# Recognition of a Bacterial Sugar Phosphatase by a Small Helical Protein

The target is D,D-heptose 1,7-bisphosphate phosphatase from Pseudomonadota, an enzyme that helps make the heptose used in bacterial lipopolysaccharide. The binder is a 64-residue miniprotein. Every statement about binding here, structures and outcomes alike, comes from computer prediction and not from laboratory measurement.

Target sequence: MRPAAFLDRDGVINIDHGYVYRWADFAYVPGTVDALRRLQAAGYALVIVTNQSGVARGYYDEAAVQTLHDALRQDLAAQGITLAAIEHCPHLPDGCVARYAIDCDCRKPAPGMILRSAQALGIDLGRSLMFGDKPSDVEAGQQAGVGRCIRVAKNGEPDGPGLLLADALDQLGIR

Starting binder sequence: VPDIFSANGFSAEDFDRDLAAAGFSPEEREKLLRIFAEARRRGLTLSEFFRLLREHGFDFSDFN

The two are predicted to dock like this:
């Protein structure tokens, strides 16, 4: 079984300015592409796990989410980086779109996206990593049994809680 | 002026419901709805609208 690096999308992969769903509005957090390359070279499967409550709120649909994630896969692939999976949760109990207004198992801090991708990919969760900028990311990783769950700085900004992603990798000995 | 979010049934009333659920005061909701109306008049995208809200001190990035 292979270790994975599970990563939140908004605030970790891309700059989070609220409900990013279009490639035209997508900008990488500085240093993130290099960090993904480092993780991949160290043998981690790269898995994105992202809450996308904008679907439940009616801001955009799952087709828009898929279009953005296809563009992200293609852009990273052009840079030699392969995402093993991108998991999203479209749910929010208080959402206004009825079929997504449910209390699901996959919305972080629940571990369902991590558990589902680990089963599908044959991931060794105990040897795996979770990086996210919110407490709910760390909690989802812990509930899933991910070996190291690390809070990282939102948008790569050093003035908040969490490590810069590059510093987290340095502390783990990942070159 | 068309509702910039109407394609998914999202309206000023839907936005106000989100604001109430998030615990904004009636005064804050009124200000945010005025910004919403201005964004509609200007034809802003959803992303531009949330960026405009942040410029006015309202950060919705944690609500996702």
């Amino acid at each position: 079984m292979r270790p994975a690096a599970f990563l939140d999308r908004d605030g970790v992969i891309n700059i989070d300015h609220g409900y990013v769903y279009r490639w035209a509005d997508f900008a990488y957090v500085p240093g993130t592409v290099d960090a993904l390359r480092r993780l991949q070279a160290a043998g981690y499967a790269l898995v994105i796990v992202t809450n996308q409550s904008g679907v439940a709120r009616g801001y955009y649909d799952e087709a828009a989410v898929q279009t953005l994630h296809d563009a992200l896969r293609q852009d990273l692939a052009a840079q030699g980086i392969t995402l093993a999976a991108i998991e999203h949760c479209p749910h929010l109990p208080d959402g206004c779109v009825a079929r997504y207004a449910i209390d699901c198992d996959c919305r972080k801090p629940a571990p369902g996206m991590i558990l589902r991708s680990a089963q599908a990919l044959g991931i060794d969760l105990g040897r795996s990593l979770m990086f996210g900028d919110k407490p709910s990311d760390v909690e989802a990783g812990q509930q899933a049994g991910v070996g190291r769950c690390i809070r990282v700085a939102k948008n790569g900004e050093p003035d908040g809680p969490g490590l810069l992603l590059a510093d987290a990798l340095d502390q783990l000995g990942i070159r | 002026v068309p509702d910039i979010f109407s394609a998914n049934g999202f309206s000023a009333e839907d936005f106000d419901r989100d604001l109430a659920a998030a615990g904004f005061s009636p005064e804050e909701r009124e200000k945010l709805l005025r910004i919403f109306a201005e964004a509609r008049r200007r034809g802003l995208t959803l992303s531009e609208f949330f960026r405009l809200l942040r410029e006015h001190g309202f950060d919705f990035s944690d609500f996702n």

The site on the target is polar, charged and rich in tyrosine. Tyr19, Tyr21, Tyr59 and Tyr60 offer aromatic surface. Around them lie acidic residues (Asp10, Asp16, Asp25) and basic ones (Arg22, Arg57, Arg107, Lys154). The starting binder meets this surface with its first and third helices, an early loop and its C-terminal tail. Each step below tests one or more replacements on the current lead, which at first is the starting design.

## Step 1: Phe10 to Trp

Binder Phe10, in a loop, becomes Trp. The result is neither a better nor a poorer predicted binder, and the current lead stays. Phe10 packs against target Tyr59, and Trp10 does the same. The likely reason for the tie is that one large aromatic side chain stands in for another. The only other change is a lost hydrogen bond from binder Asn64 to the backbone of target Asn51.

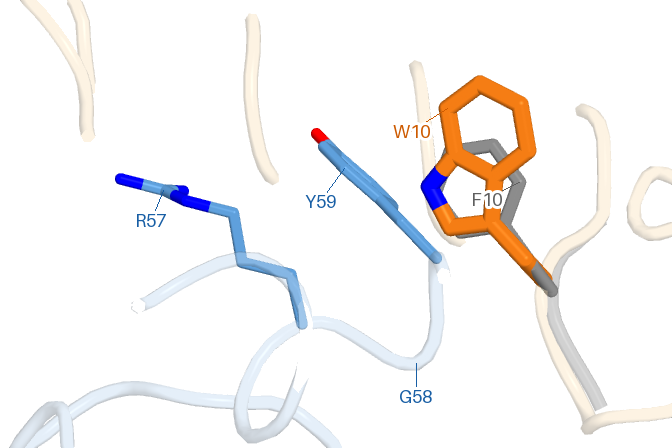
Phe10 to Trp, with the old side chain in gray, the new one in orange and target residues Arg57, Gly58 and Tyr59 in blue. The close-ups each come from a single predicted structure, whose polar contacts are dashed; the text counts only contacts that most of the models share.

## Step 2: Asp59 to Ala

Binder Asp59, in the C-terminal loop, becomes Ala. This is a poorer predicted binder, so the lead is kept. Asp59 forms a salt bridge with target Lys154. Ala has no charge to offer that lysine, which probably contributes to the loss, and the model no longer places residue 59 reliably.

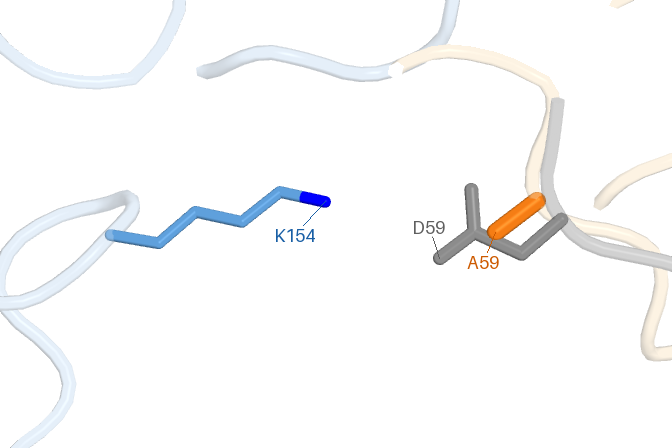
Asp59 to Ala, near target Lys154.

## Step 3: Arg54 to Asn, Phe63 to Val and Asn64 to Glu

Three binder residues change together: Arg54 in helix 3 to Asn, and Phe63 and Asn64 in the tail to Val and Glu. The trio makes a poorer predicted binder and is not carried forward.

In the lead, Arg54 packs against target His17 and hydrogen-bonds to its backbone. Phe63 uses its own backbone to bond with target Tyr19, Ser53 and Arg57. Asn64 bonds with Asp10 and Ser53, among others. None of the three new residues has a dependable position in the model. One possible factor is that Glu64 brings negative charge close to target Asp10, but the step cannot divide the blame.

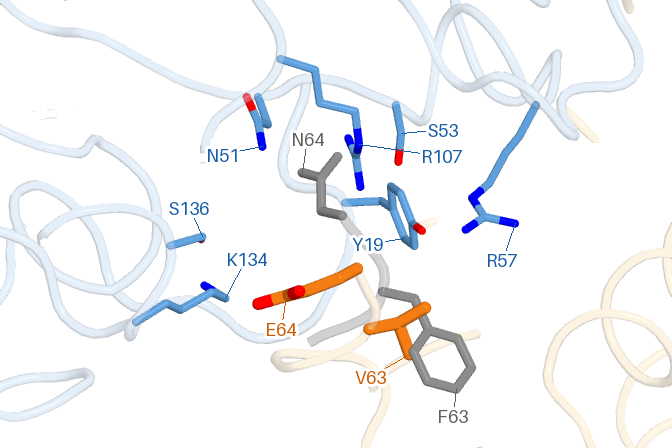
Asn64 to Glu and Phe63 to Val, laid onto the earlier design's pose, near target Tyr19, Asn51, Ser53 and Arg107.

## Step 4: Asp18 to Glu

Binder Asp18, in helix 1, becomes Glu. As a predicted binder it is on a par with the lead, which remains in place. Asp18 makes a salt bridge with target Arg57 and a hydrogen bond to Tyr59. Glu18 keeps both and also packs against Arg57. The negative charge is conserved, which plausibly explains why so little changes.

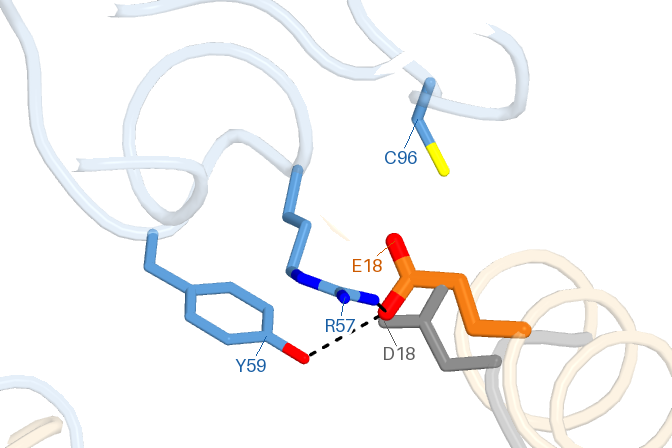
Asp18 to Glu, near target Arg57, Tyr59 and Cys96.

## Step 5: Phe10 to Tyr, Phe60 to Leu and Ser61 to Lys

Three binder loop residues change: Phe10 to Tyr, Phe60 to Leu and Ser61 to Lys. Together they give a poorer predicted binder, and the lead is unchanged.

Before the change, Phe10 packs on target Tyr59, Phe60 makes only marginal contact with Tyr19, and Ser61 packs on Asp16 and hydrogen-bonds to Lys154. Afterwards none of the three is placed with confidence. Lys61 would put a positive charge near the positive Lys154, a possible source of repulsion, though the other two replacements may matter as much.

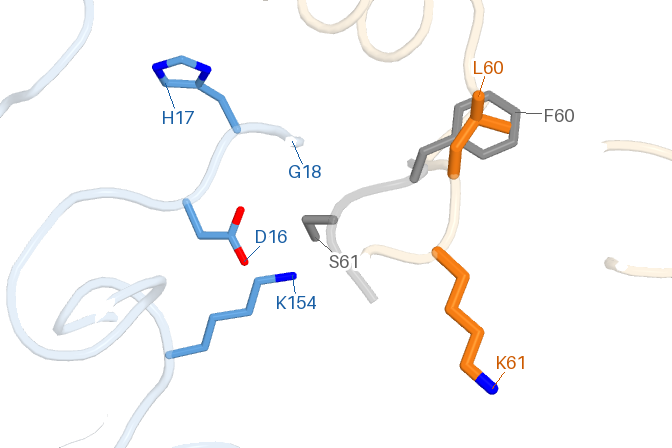
Ser61 to Lys and Phe60 to Leu, laid onto the earlier design's pose, near target Asp16, His17, Gly18 and Lys154.

## Step 6: Asn64 to Ile

Binder Asn64, the last residue, becomes Ile. Alone, this replacement yields a poorer predicted binder, and Asn64 stays in the lead. The Asn64 side chain hydrogen-bonds to target Asp10 and Ser53 and to the backbone of Asn51 and Ser53, while the residue's own backbone bonds with Tyr19, Ser53 and Arg107. Ile has no polar group in its side chain, so it cannot replace the side-chain bonds. That probably explains the loss of a dependable pose.

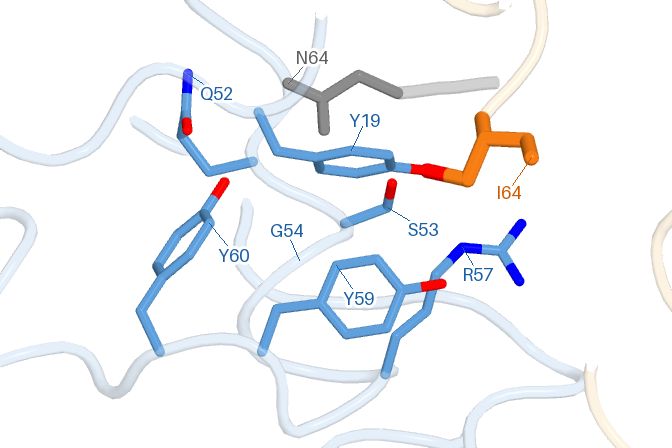
Asn64 to Ile, near target Tyr19, Gln52, Ser53 and Gly54.

## Step 7: Ser47 to Arg, Phe63 to Leu and Asn64 to Arg

Binder Ser47, in helix 3, becomes Arg, while Phe63 becomes Leu and Asn64 becomes Arg. The combination is a poorer predicted binder and is set aside.

Ser47 packs on target Asp25 and hydrogen-bonds to it, and the two tail residues hold the network described above. The model settles none of the replacements. Arg47 could in principle attract Asp25, but Arg64 would be a large, positively charged group near target Arg107. This may be unfavorable, but the effects cannot be separated.

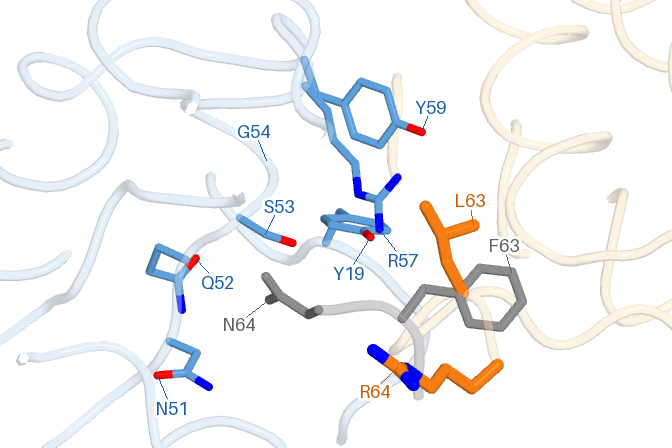
Asn64 to Arg and Phe63 to Leu, laid onto the earlier design's pose, near target Tyr19, Asn51, Gln52 and Ser53.

## Step 8: Asp18 to Ser

Binder Asp18 becomes Ser. The outcome is again level: no better and no poorer as a predicted binder, with the lead retained. Ser18 loses the salt bridge with target Arg57 but keeps the hydrogen bond to Tyr59. Elsewhere, binder Phe60 now packs on Tyr19, and Asn64 trades its bond to the backbone of Asn51 for bonds to Gln52 and the backbone of Gly54. These gains may offset the lost charge pair.

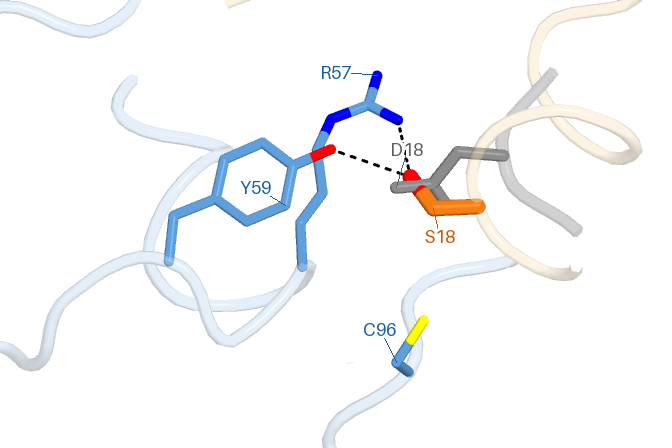
Asp18 to Ser, near target Arg57, Tyr59 and Cys96.

## Step 9: Phe50 to Gln, Asp59 to Tyr and Asn64 to Tyr

Binder Phe50, in helix 3, becomes Gln, and both Asp59 and Asn64 become Tyr. The set is a much poorer predicted binder, so the lead stands.

Phe50 packs between target Tyr19 and Tyr59, Asp59 pairs with Lys154, and Asn64 anchors the tail. All three lose a reliable placement. Gln is less suited than Phe to packing on tyrosines, and Tyr59 lacks the charge of Asp59. Either could contribute, and no single replacement can be held responsible.

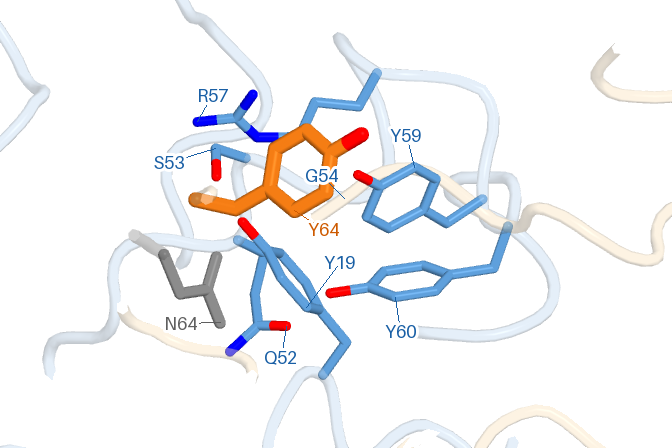
Asn64 to Tyr, laid onto the earlier design's pose, near target Tyr19, Gln52, Ser53 and Tyr60.

## Step 10: Asn64 to Phe

Binder Asn64 becomes Phe, with nothing else altered. It is a poorer predicted binder, and the lead keeps its Asn. Target Tyr19 is close by, and Asn64 already packs on it, so an aromatic residue might seem welcome. Yet Phe cannot make the side-chain hydrogen bonds to Asp10 and Ser53, a likely reason that the model finds no settled position for it.

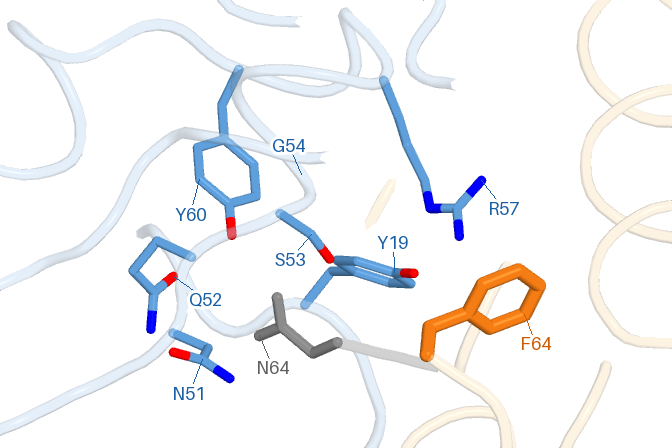
Asn64 to Phe, near target Tyr19, Asn51, Gln52 and Ser53.

## Step 11: Arg51 to Leu

Binder Arg51, in helix 3, becomes Leu. The two designs are about equal as predicted binders, and the lead does not change. Arg51 makes only slight contact with target His17 and Asp25. Leu51 packs on His17, but neighboring binder Arg54 loses its hydrogen bond to the backbone of that same histidine. A small gain and a small loss may roughly cancel.

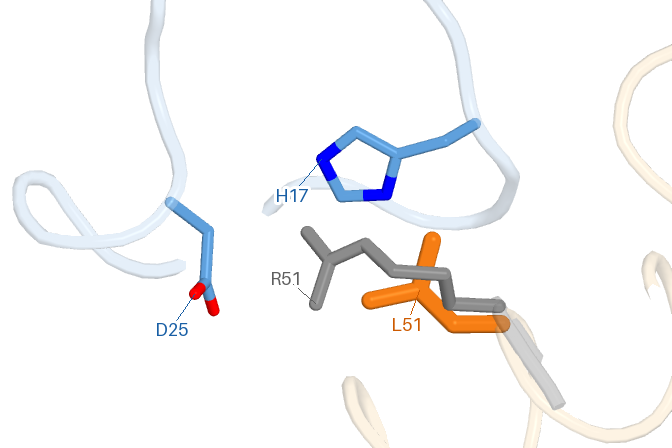
Arg51 to Leu, near target His17 and Asp25.

## Step 12: Asn64 to Tyr

Binder Asn64 becomes Tyr, this time alone. The result is a poorer predicted binder, and the lead is kept. Tyr does carry a polar hydroxyl, but it is much bulkier than Asn and lacks the amide. It probably cannot take over the compact set of bonds around target Ser53 and Asp10, and the model gives it no firm position.

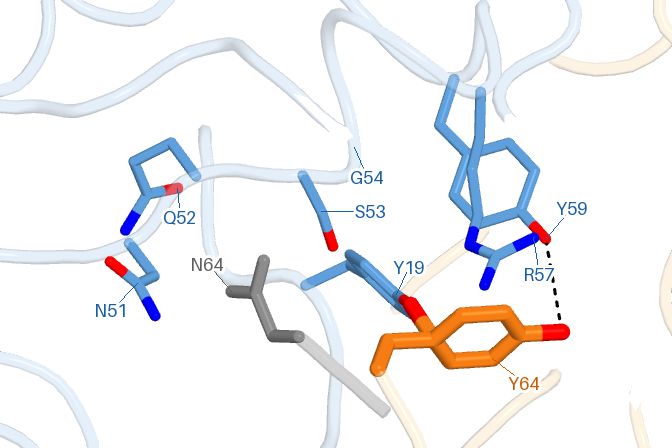
Asn64 to Tyr, near target Tyr19, Asn51, Gln52 and Ser53.

## Step 13: Ala22 to Met

Binder Ala22, in helix 1, becomes Met. This is a much better predicted binder, and it becomes the current lead. Ala22 has no steady contact with the target, whereas Met22 packs on target Arg57. The longer nonpolar side chain probably fills space that Ala leaves unused. Phe60 also gains packing on Tyr19, and Asn64 shifts its bonds from the backbone of Asn51 to Gln52 and the backbone of Gly54. The same shifts accompany Ser18 in Step 8 without any predicted gain, so they are unlikely to be the whole explanation.

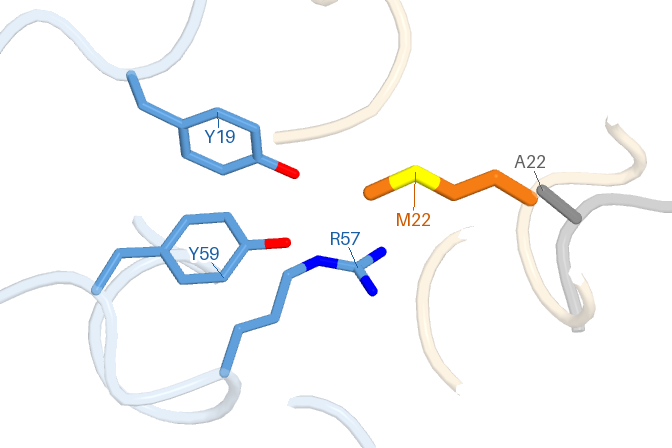
Ala22 to Met, near target Tyr19, Arg57 and Tyr59.

## Step 14: Ser47 to His

On the Met22 lead, binder Ser47 becomes His. It proves neither a better nor a poorer predicted binder, so Ser47 remains. Ser47 hydrogen-bonds to target Arg22 and Asp25. His47 gives up those bonds and packs on Asp25 instead, while Phe60 loses its packing on Tyr19. The larger ring may compensate through contact for what it loses in hydrogen bonding.

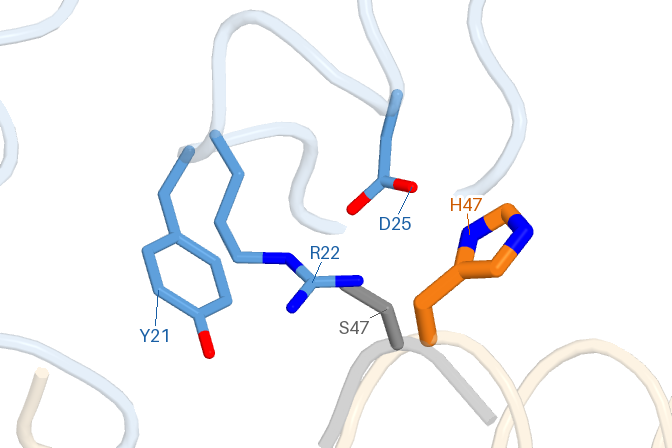
Ser47 to His, near target Tyr21, Arg22 and Asp25.

## Step 15: Ile4 to Asp, Ser6 to Val and Leu46 to Phe

Two binder loop residues change, Ile4 to Asp and Ser6 to Val, along with Leu46 in helix 3 to Phe. The three together make a much better predicted binder and become the new lead, on top of Met22.

Ile4 packs on target Tyr59, and Asp4 gives that up. Residue 6 has no steady target contact before or after. Leu46 packs on Tyr21 and Tyr59, and Phe46 touches the same pair. An aromatic ring between two tyrosines is a plausible source of the gain, but the step does not isolate it.

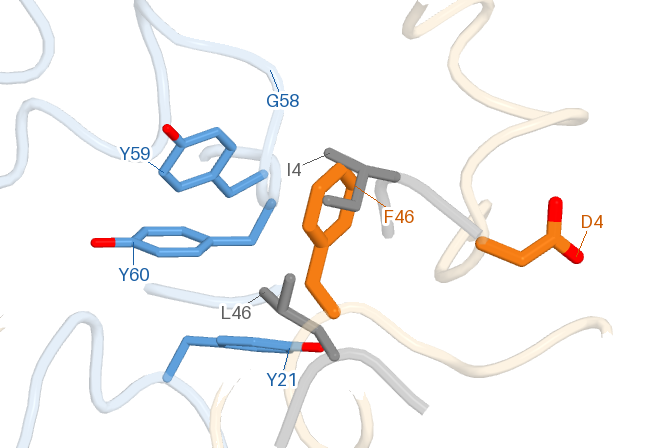
Leu46 to Phe and Ile4 to Asp, near target Tyr21, Gly58, Tyr59 and Tyr60.

## Step 16: Asp3 to Glu, Asp18 to Asn and Ser47 to His

Binder Asp3, in a loop, becomes Glu, Asp18 becomes Asn, and Ser47 becomes His. This trio is a poorer predicted binder than the lead, which is retained.

Asp3 packs on and hydrogen-bonds to target Tyr21, and Glu3 loses both contacts. Asn18 swaps the salt bridge with Arg57 for a hydrogen bond to its backbone. His47 bonds to Arg22 instead of Asp25. Phe10 and Ala21 gain packing on Gly58 and Asp94, but Phe63 loses its backbone bond to Tyr19. The lost contacts at residue 3 may weigh most, though this remains unproven.

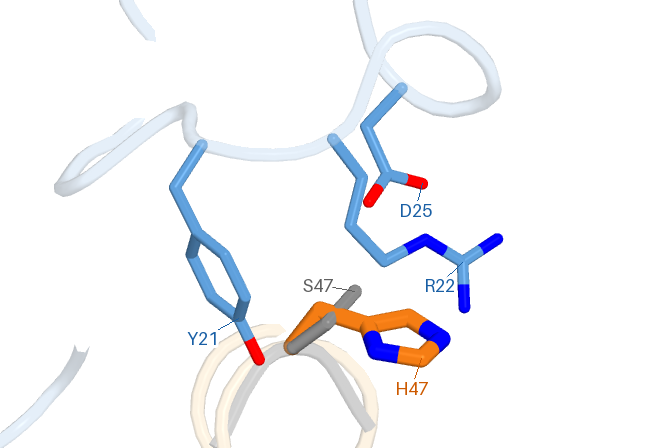
Ser47 to His, near target Tyr21, Arg22 and Asp25.

## Step 17: Phe46 to Tyr

Binder Phe46 becomes Tyr, a difference of one hydroxyl group. It is a much poorer predicted binder, and Phe46 stays. The listed contacts do not explain this, since both side chains pack on target Tyr21 and Tyr59. Perhaps the added polar group sits poorly in a place that suits a purely nonpolar ring.

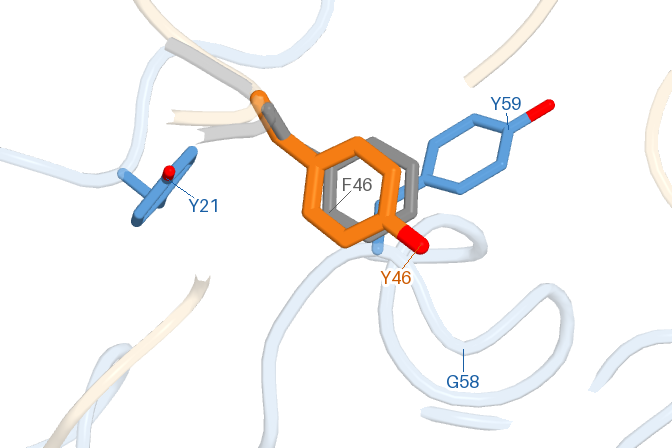
Phe46 to Tyr, near target Tyr21, Gly58 and Tyr59.

## Step 18: Phe10 to Ile, Phe46 to Leu and Ser47 to His

Binder Phe10 becomes Ile, Phe46 returns to Leu, and Ser47 becomes His. Together they form a poorer predicted binder, and the lead is unchanged.

Phe10 packs on target Tyr59 and Cys96. Ile10 keeps Tyr59 but exchanges Cys96 for Gly58. Leu46 still reaches Tyr21 and Tyr59, and His47 keeps its bond to Asp25. Since most contacts survive, the loss may reflect two aromatic rings giving way to smaller side chains, but the shares are unknown.

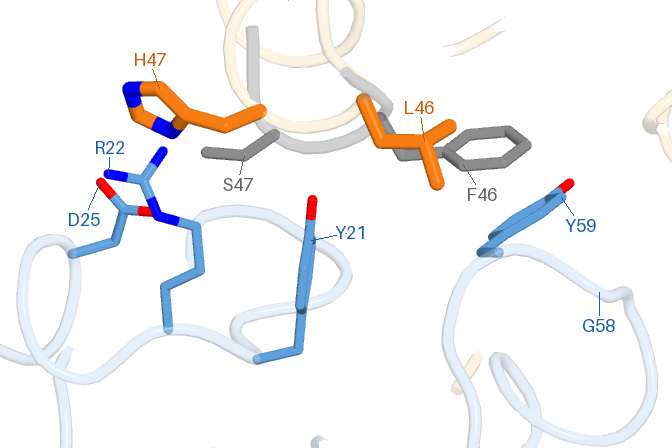
Ser47 to His and Phe46 to Leu, near target Tyr21, Arg22, Asp25 and Tyr59.

## The best design

The overall best is the lead from Step 15. It carries Asp4, Val6, Met22 and Phe46, and is a much better predicted binder than the starting design.

Final binder sequence: VPDDFVANGFSAEDFDRDLAAMGFSPEEREKLLRIFAEARRRGLTFSEFFRLLREHGFDFSDFN

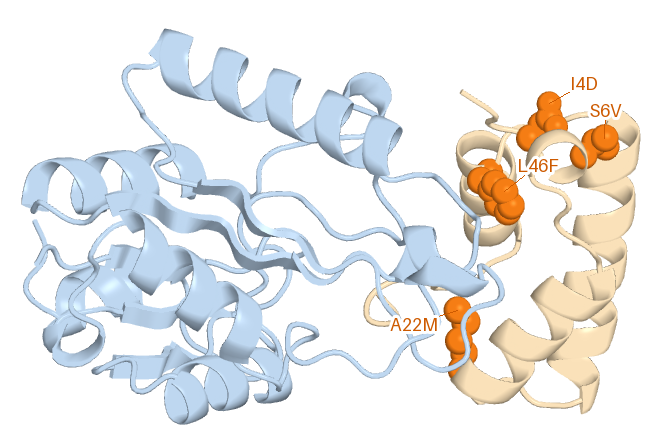
The whole final complex, with the target in pale blue, the binder in pale orange and the side chains that differ from the start as orange spheres.

## What this target wants from a binder

The predictions favor nonpolar side chains over the target's tyrosines and Arg57. Position 22 offers the clearest lesson, because Met alone brings a large predicted gain over Ala. At position 46 they favor Phe over Tyr. Phe also arrives with a large gain over Leu, but always in company with other changes. Position 10 accepts Phe or Trp; Tyr and Ile appear there only in poorer combinations. Phe50 packs on Tyr19 and Tyr59, and its one replacement, Gln, is part of a much poorer set.

The tail needs a small, neutral amide at position 64. Ile, Phe and Tyr are each poorer there on their own, and Glu and Arg occur only in poorer groups. A hydrogen-bonding network like this one is best left intact.

Charge matters unevenly. Removing Asp59 hurts the prediction in the starting design, although the final model lists no contact for it and instead has Asp62 paired with target Lys154. Asp18 can become Glu or Ser at no clear cost in that same early setting. Arg51 likewise tolerates Leu there, and Ser47 tolerates His when changed alone. Asp3, which contacts Tyr21, is worth keeping, though the evidence comes from a mixed step.

What the predictions advise against is bulk or charge in place of Asn64, a hydroxyl on the ring at position 46, and several simultaneous changes to residues that already hold the interface.